User: I have a nanobody designed against filamin from Pancrustacea, possibly a single domain of that protein.

The target is: MKVYDVTAIKVKNVNNGTVGKPVVFLVETSQAGPGNLEVTVNGGRVPTSAQAQGQHTYAISFTPREAQNHTVELRFNGQDVPGSPFTCKHPFEC

The starting nanobody is: EVQLVESGGGLVQAGGSLGLSCSASGLPDEIILDGWYRQAPGKQREFVARIDSDGGTNYADTVKGRFTISRDNAKNTVYLQMNSLKPEDTAVYYCSSFDINGEEYWGQGTLVTVSS

Predicted structure:
Amino acid sequence: MKVYDVTAIKVKNVNNGTVGKPVVFLVETSQAGPGNLEVTVNGGRVPTSAQAQGQHTYAISFTPREAQNHTVELRFNGQDVPGSPFTCKHPFEC
Amino acid sequence: EVQLVESGGGLVQAGGSLGLSCSASGLPDEIILDGWYRQAPGKQREFVARIDSDGGTNYADTVKGRFTISRDNAKNTVYLQMNSLKPEDTAVYYCSSFDINGEEYWGQGTLVTVSS
Repeated sequence: MKVYDVTAIKVKNVNNGTVGKPVVFLVETSQAGPGNLEVTVNGGRVPTSAQAQGQHTYAISFTPREAQNHTVELRFNGQDVPGSPFTCKHPFEC
Repeated sequence: EVQLVESGGGLVQAGGSLGLSCSASGLPDEIILDGWYRQAPGKQREFVARIDSDGGTNYADTVKGRFTISRDNAKNTVYLQMNSLKPEDTAVYYCSSFDINGEEYWGQGTLVTVSS
């Protein structure tokens, strides 16, 4: 049995991407306890990448193929992270 | 060609301080994380500290409060100030950079030895 706190997860957008260039954000889990992070963009229709960056940070990216809104859903242990879903608008701002 | 070069390693007594530098050349424009890792003999490489592009920092629990990461963007140099050093901090210290496309770049390491 493990104690976790999804509300302690912090999300930071590091790049406001454009069509053809990656949108990147960092997810910090250091104060959230143990768990699995799940990310989908536009209901899974847009491929995403998640790479661990040390113990408690994940770099999440996707590359928009069309000038449209992209909805990013983040879940930790099956629960929505605060502020999820995020909408990256056209032109891209998350 | 990307090159990361660590310097500042050496022998220091427990309780002492040491500053490491990582000079970078040839990096792509879109580096999103810089960090320090260390590897003691016979152990896996472990995370020490990272700094993101807007200056946010994160530290391993074992070094929090004793180590400080910083960056000078004009010099393309990342620093690790290590205070209150302990023998268990003995390791080869590596700097790293992570770009927006998911590529990681590593230095060759600098040895830090902390004697009791």

How does it sit on the target?

Reply: The prediction finds no reliable placement for it, so there are no contacts to describe. All structures and outcomes here are computed: each effect is judged from a structure prediction model's score for the interface, with nothing measured in a lab. Residues are numbered sequentially along each chain, not by an antibody scheme. Mutations are always in the nanobody, and each candidate is compared with the parent, the best design so far.

User: What does L33M/R50Y/D52E do, in CDR1 and CDR2?

Reply: It is predicted to weaken binding. It puts a flexible methionine at 33, trades a positive charge for an aromatic ring at 50 and lengthens the acid at 52. Neither design docks convincingly, so no contact explains the difference, and the start remains the parent.

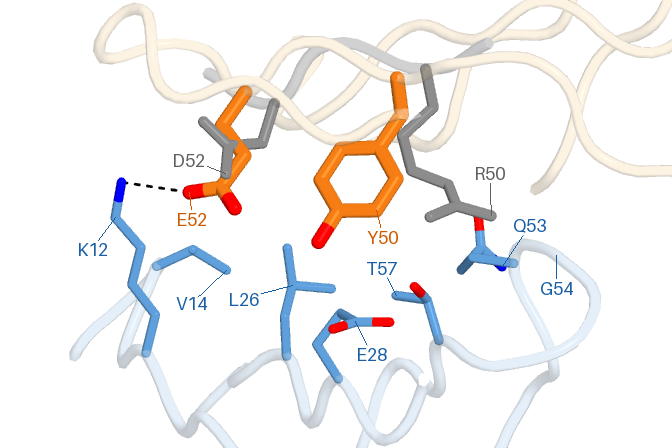
R50Y/D52E, with old side chains in gray, new ones in orange and target residues in blue, including Lys12, Leu26, Gln53 and Thr57. Each close-up shows one of several predicted models, with close polar atoms joined by dashes; the text counts only contacts that most of the models share.

User: What about I100T in CDR3?

Reply: Predicted affinity is lower. Threonine keeps isoleucine's branched shape but is smaller and more polar. The placement is uncertain with either residue, which leaves the cause open.

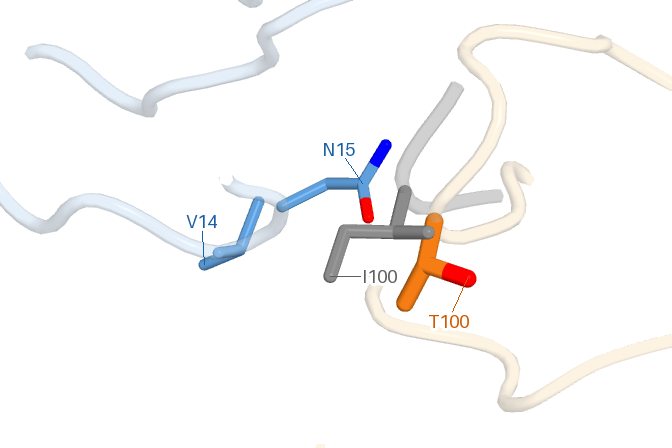
I100T with target Val14 and Asn15, the old binder overlaid on the new pose.

User: And I32Y in CDR1?

Reply: This candidate is predicted to bind more weakly. A large aromatic ring with a hydroxyl replaces a compact aliphatic group, but there is no dependable pose in which to judge its fit.

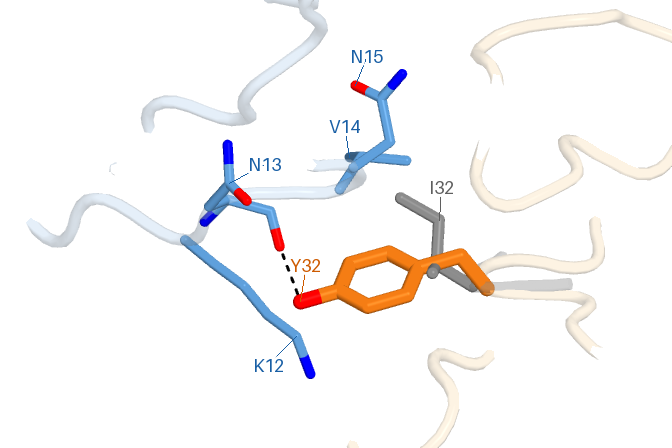
I32Y with target residues Lys12 through Asn15, the old binder overlaid on the new pose.

User: How does L33V fare?

Reply: It is inferior by the score. Valine is still hydrophobic, though shorter than leucine and branched closer to the backbone. The nanobody still has no settled position.

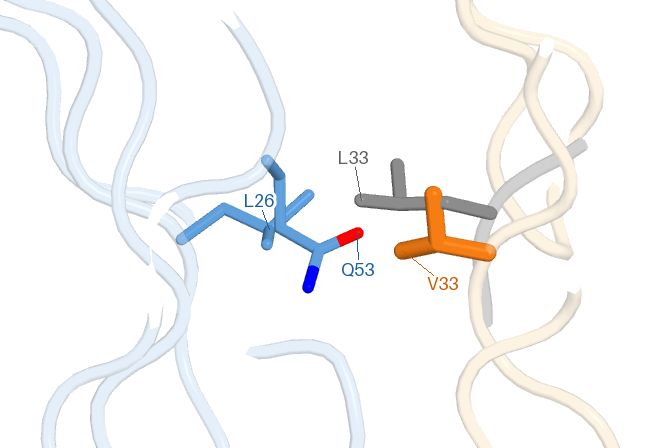
L33V with target Leu26 and Gln53.

User: And L33M by itself?

Reply: That is predicted to weaken binding too. Methionine is unbranched and can adapt to an uneven surface, yet alone it gives no trustworthy pose.

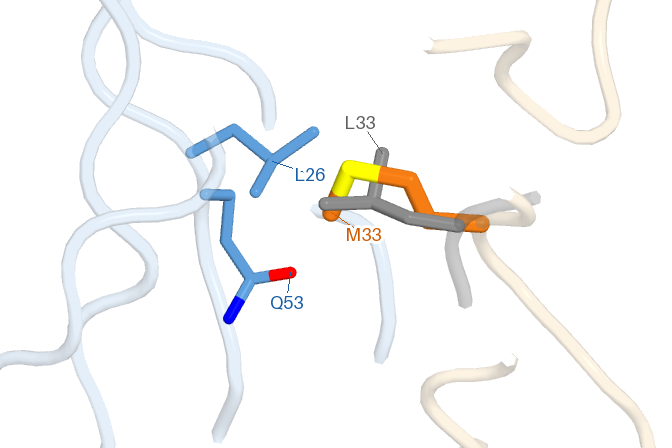
L33M with target Leu26 and Gln53.

User: What happens with D52R?

Reply: The mutation is predicted to destabilize the complex. It reverses a CDR2 charge and adds considerable length. With the docking unresolved, I can't tie the loss to a particular charge on the target.

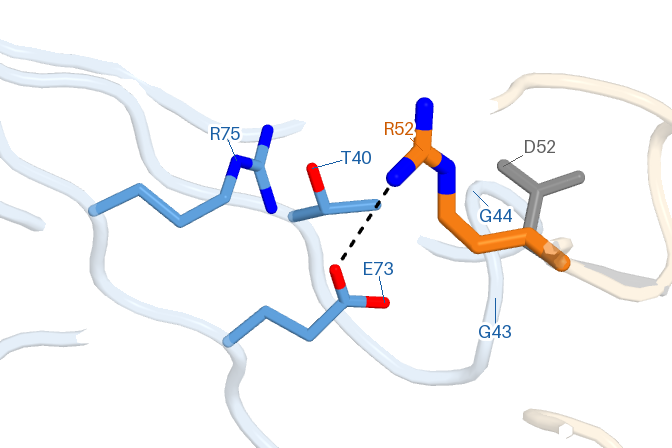
D52R with target Thr40, Glu73 and Arg75, the old binder overlaid on the new pose.

User: What about R50S?

Reply: Predicted affinity drops. Serine removes both the charge and most of the bulk of arginine, and the placement stays uncertain.

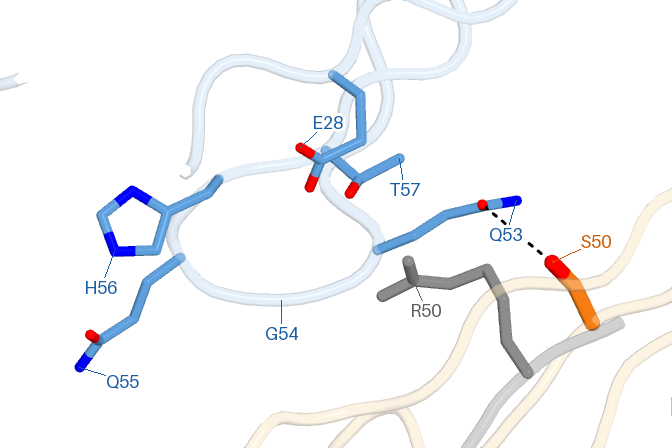
R50S with target Glu28, Gln53 and Thr57.

User: And D52Q?

Reply: It is inferior to the parent by the score. Glutamine is longer than aspartate and neutral, but again there are no reliable contacts to compare. None of these mutations is carried forward.

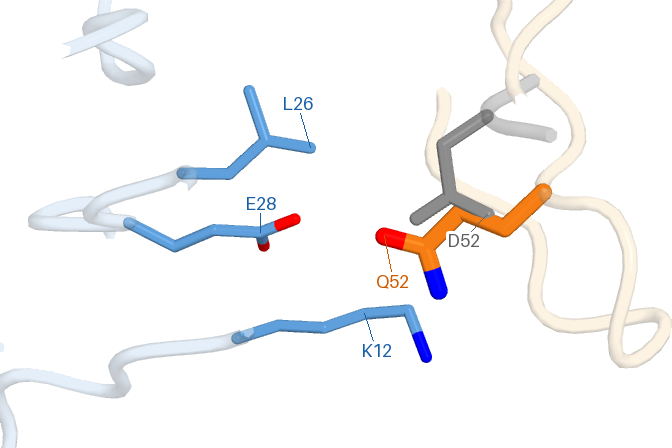
D52Q with target Lys12, Leu26 and Glu28.

User: What does L33M/R50Y/E104N do?

Reply: It is predicted to bind more tightly, and it becomes the parent. Where the start had no clear pose, this design has a defined one. Met33 lies against target Leu26 and Gln53. Tyr50 rests on target Gln53, Gly54 and Thr57, and hydrogen-bonds to that threonine. In CDR3, Asn104 hydrogen-bonds to target Gln51 and Gln53.

The chemistry seems well matched: methionine covers an exposed leucine on a strand, tyrosine offers both a flat face and a polar tip, and asparagine's amide can donate and accept hydrogen bonds with glutamines. L33M/R50Y lost ground when paired with D52E, which hints that Asn104 matters. But E104N is not tested alone, so the gain belongs to the combination.

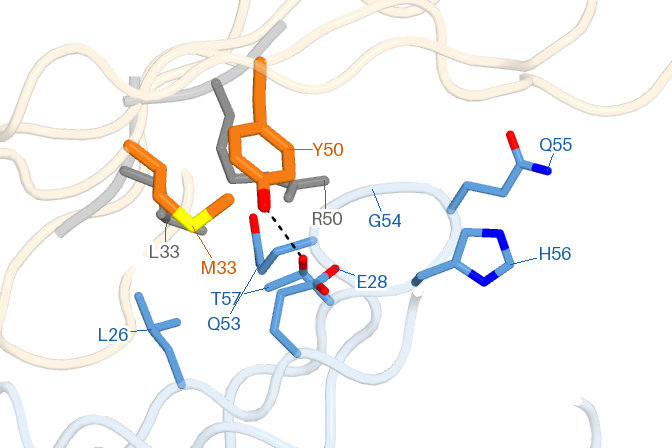
L33M and R50Y with target Leu26, Gln53, Gly54 and Thr57.

User: On that parent, what about D54N in CDR2?

Reply: Predicted affinity is much lower. The nanobody's Asp54 forms a salt bridge with target Lys12, and with asparagine there the whole pose becomes unreliable. The two side chains are nearly the same size, so the negative charge is probably what counts. Asp54 stays.

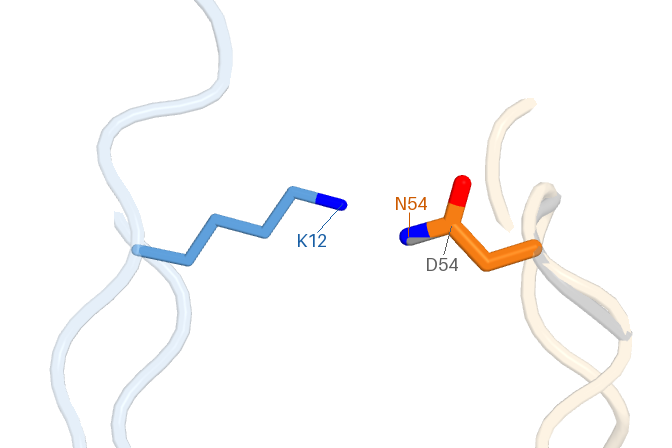
D54N with target Lys12, the variant overlaid on the earlier design's pose.

User: And I100E?

Reply: Predicted binding is essentially unchanged, so the parent is kept. Ile100 touches target Asn15 and also makes a backbone hydrogen bond to it. Glutamate preserves that bond but gives up the packing, and the nanobody's Phe98 loses contact with target Val24. This suggests that position 100 does not need a hydrophobic side chain in this pose.

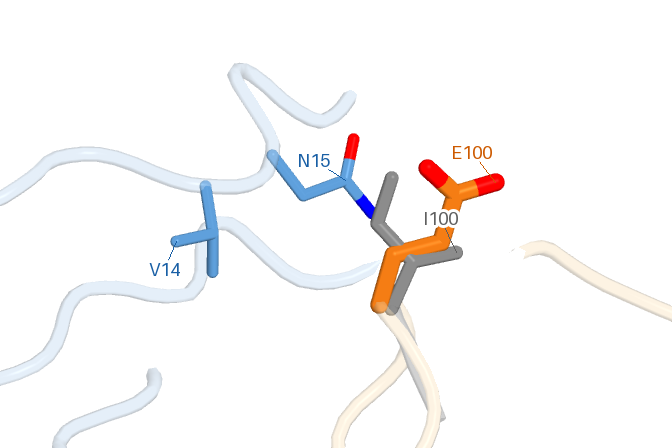
I100E with target Val14 and Asn15.

User: How does I32V/Y50N/F98V fare?

Reply: It is predicted to destabilize the complex severely. In the parent, Ile32 contacts target Val14, Tyr50 covers the target's Gln53, Gly54 and Thr57, and Phe98 lies on its Val24, Gln53 and Ala59. All three replacements are smaller, and no dependable pose survives. Lost packing surface is a likely cause, though the blame can't be divided among them.

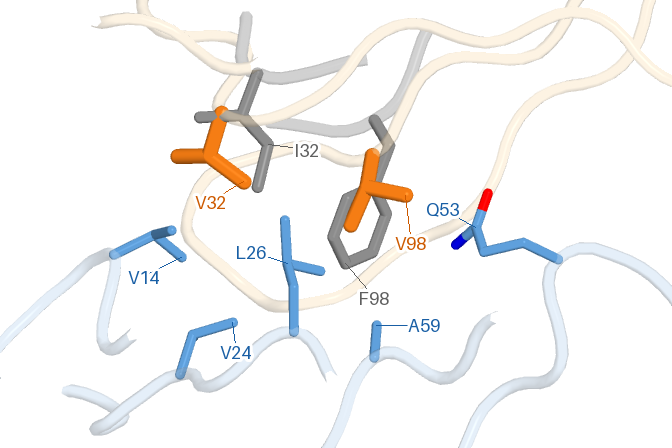
I32V and F98V with target Val14, Val24, Leu26, Gln53 and Ala59.

User: What about Y50S/F98Q/N101H?

Reply: This candidate is predicted to bind far more weakly, and its placement becomes uncertain. The Tyr50 and Phe98 rings on either side of target Gln53 give way to smaller polar groups, while histidine replaces Asn101, which hydrogen-bonds to target Asn15. Both triple mutants remove the same two rings, which suggests they matter without isolating either. The parent is unchanged.

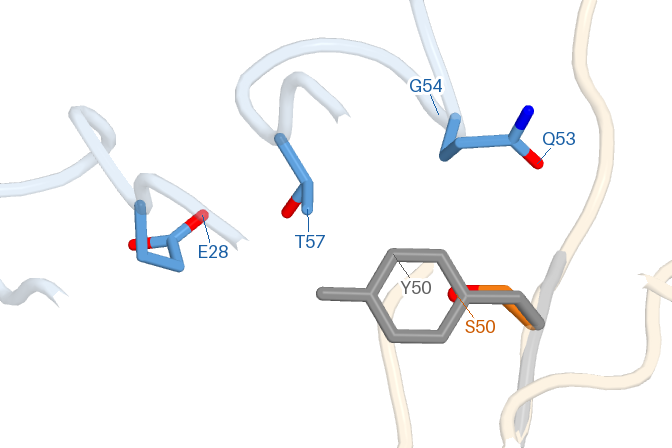
Y50S with target Glu28, Gln53, Gly54 and Thr57, the variant overlaid on the earlier design's pose.

User: What does D52E do on the current parent?

Reply: It is predicted to strengthen binding and is carried forward. Asp52 has no consistent contact with the target, whereas Glu52 forms a salt bridge with target Lys12, the partner of Asp54. The extra methylene probably brings the charge within reach. The nanobody's Asn101 also picks up contact with target Pro22.

D52E was part of the unfavorable first candidate, which had no settled pose. The added reach may help only once the rest of the interface holds CDR2 near the lysine.

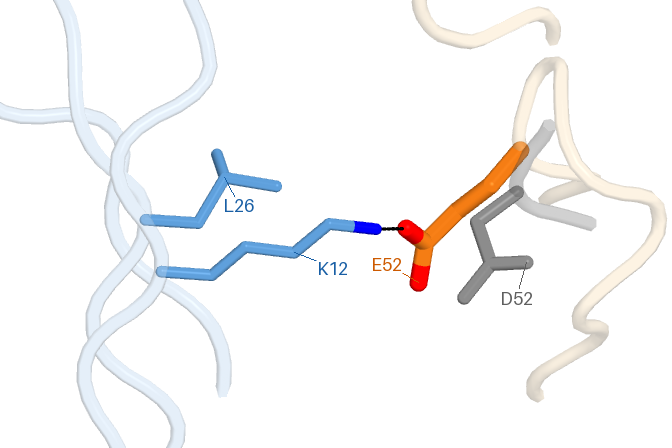
D52E with target Lys12 and Leu26.

User: And G102V in CDR3?

Reply: Predicted affinity is higher, making this the new parent. Gly102 makes a backbone hydrogen bond to target Gln51, while Val102 instead sits against target Pro22, a natural nonpolar partner.

Other contacts shift as well. Ile32 gains target Val24 and Glu52 gains target Leu26. Meanwhile Phe98 leaves Val24, Asn101 leaves Pro22, and Ile100 loses its backbone hydrogen bond to Asn15. The new hydrophobic packing appears to outweigh these losses, and valine may also make the loop less flexible.

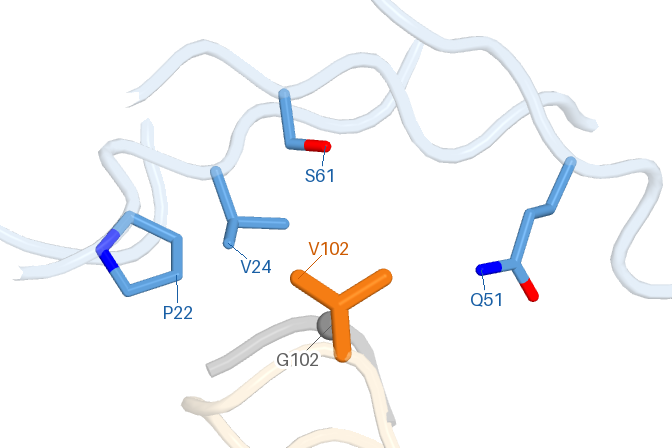
G102V with target Pro22, Val24, Gln51 and Ser61.

User: What happens with I100T on this parent?

Reply: It is superior by the score, and Thr100 is kept. The contacts don't explain why: threonine touches target Asn15 just as isoleucine does, and Tyr50 loses its contact with target Gly54. A small polar group may be comfortable beside the asparagine, but no new hydrogen bond appears. The same mutation was unfavorable in the starting design, so its effect depends on the surrounding sequence.

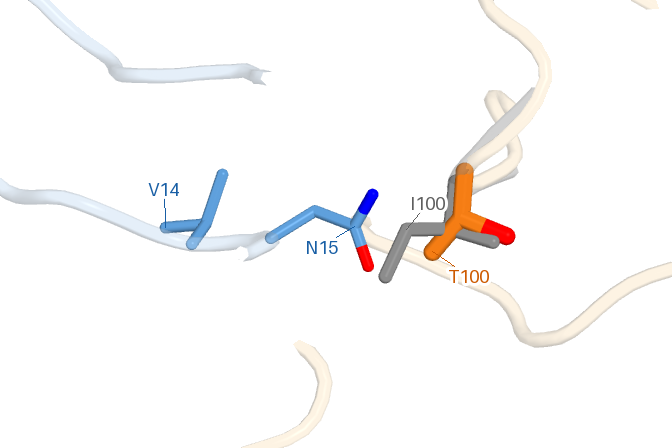
I100T with target Val14 and Asn15.

User: What about F98N?

Reply: It is predicted to weaken binding sharply and is not kept. Phe98 lies across target Gln51, Gln53 and Ala59. With asparagine there, the nanobody adopts a different pose, in which Asn98 touches target Lys10. This single mutation does isolate position 98, and suggests that the broad ring helps hold the nanobody at its site. It fits the large losses in the triple mutants carrying valine or glutamine there.

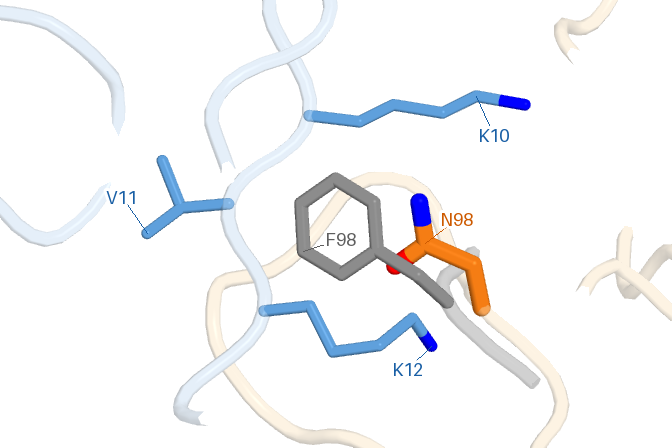
F98N with target Lys10, Val11 and Lys12, the old binder overlaid on the new pose.

User: Which design is best overall?

Reply: The one carrying L33M/R50Y/D52E/I100T/G102V/E104N. Its predicted affinity is far higher than the start's, and its interface is modelled with confidence, though whether it really binds is unknown.

Its sequence is: EVQLVESGGGLVQAGGSLGLSCSASGLPDEIIMDGWYRQAPGKQREFVAYIESDGGTNYADTVKGRFTISRDNAKNTVYLQMNSLKPEDTAVYYCSSFDTNVENYWGQGTLVTVSS

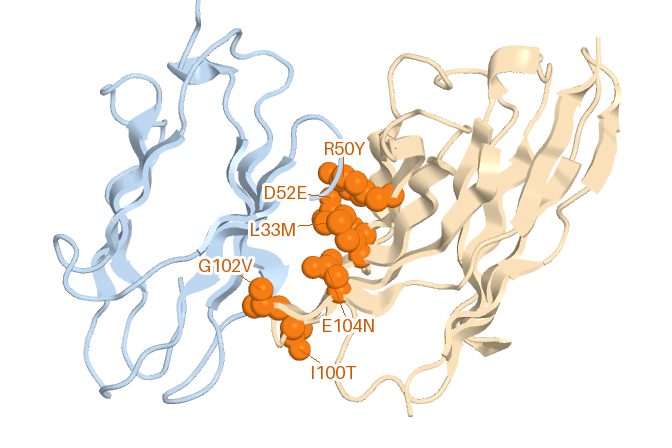
The whole final complex, with the target in pale blue, the binder in pale orange and side chains that differ from the start as orange spheres.

User: What does this target want from a binder?

Reply: The predictions favor broad packing across a face of strands and its neighboring loops, supported by specific polar partners. Target Gln53 is the hub, touched by the nanobody's Met33, Tyr50, Phe98 and Asn104. That region favors an aromatic ring at 98 over target Gln51 and Ala59, a tyrosine at 50 that can hydrogen-bond to target Thr57, and a neutral amide at 104 facing the two glutamines. The evidence is most direct for Phe98, since the residues at 33, 50 and 104 came in together.

Target Lys12 favors negative charge, from Asp54 and the longer Glu52. The target's nonpolar residues suit hydrophobic side chains: Ile32 on Val14 and Val24, Met33 on Leu26, and Val102 on Pro22. Position 100, beside target Asn15, is more tolerant, with threonine preferred in the final setting.

The framework also takes part, although no mutation tests it. The nanobody's Tyr37 hydrogen-bonds to the backbone of target Gly54, Phe47 rests against target Gly54 and Gln55, and Asp61 makes a backbone hydrogen bond with target Gln55.

The predictions argue against neutralizing Asp54, replacing Phe98 with a small polar residue, or shrinking several packing residues at once. They also caution against dismissing a mutation judged without a settled pose, since it can behave differently once an interface forms.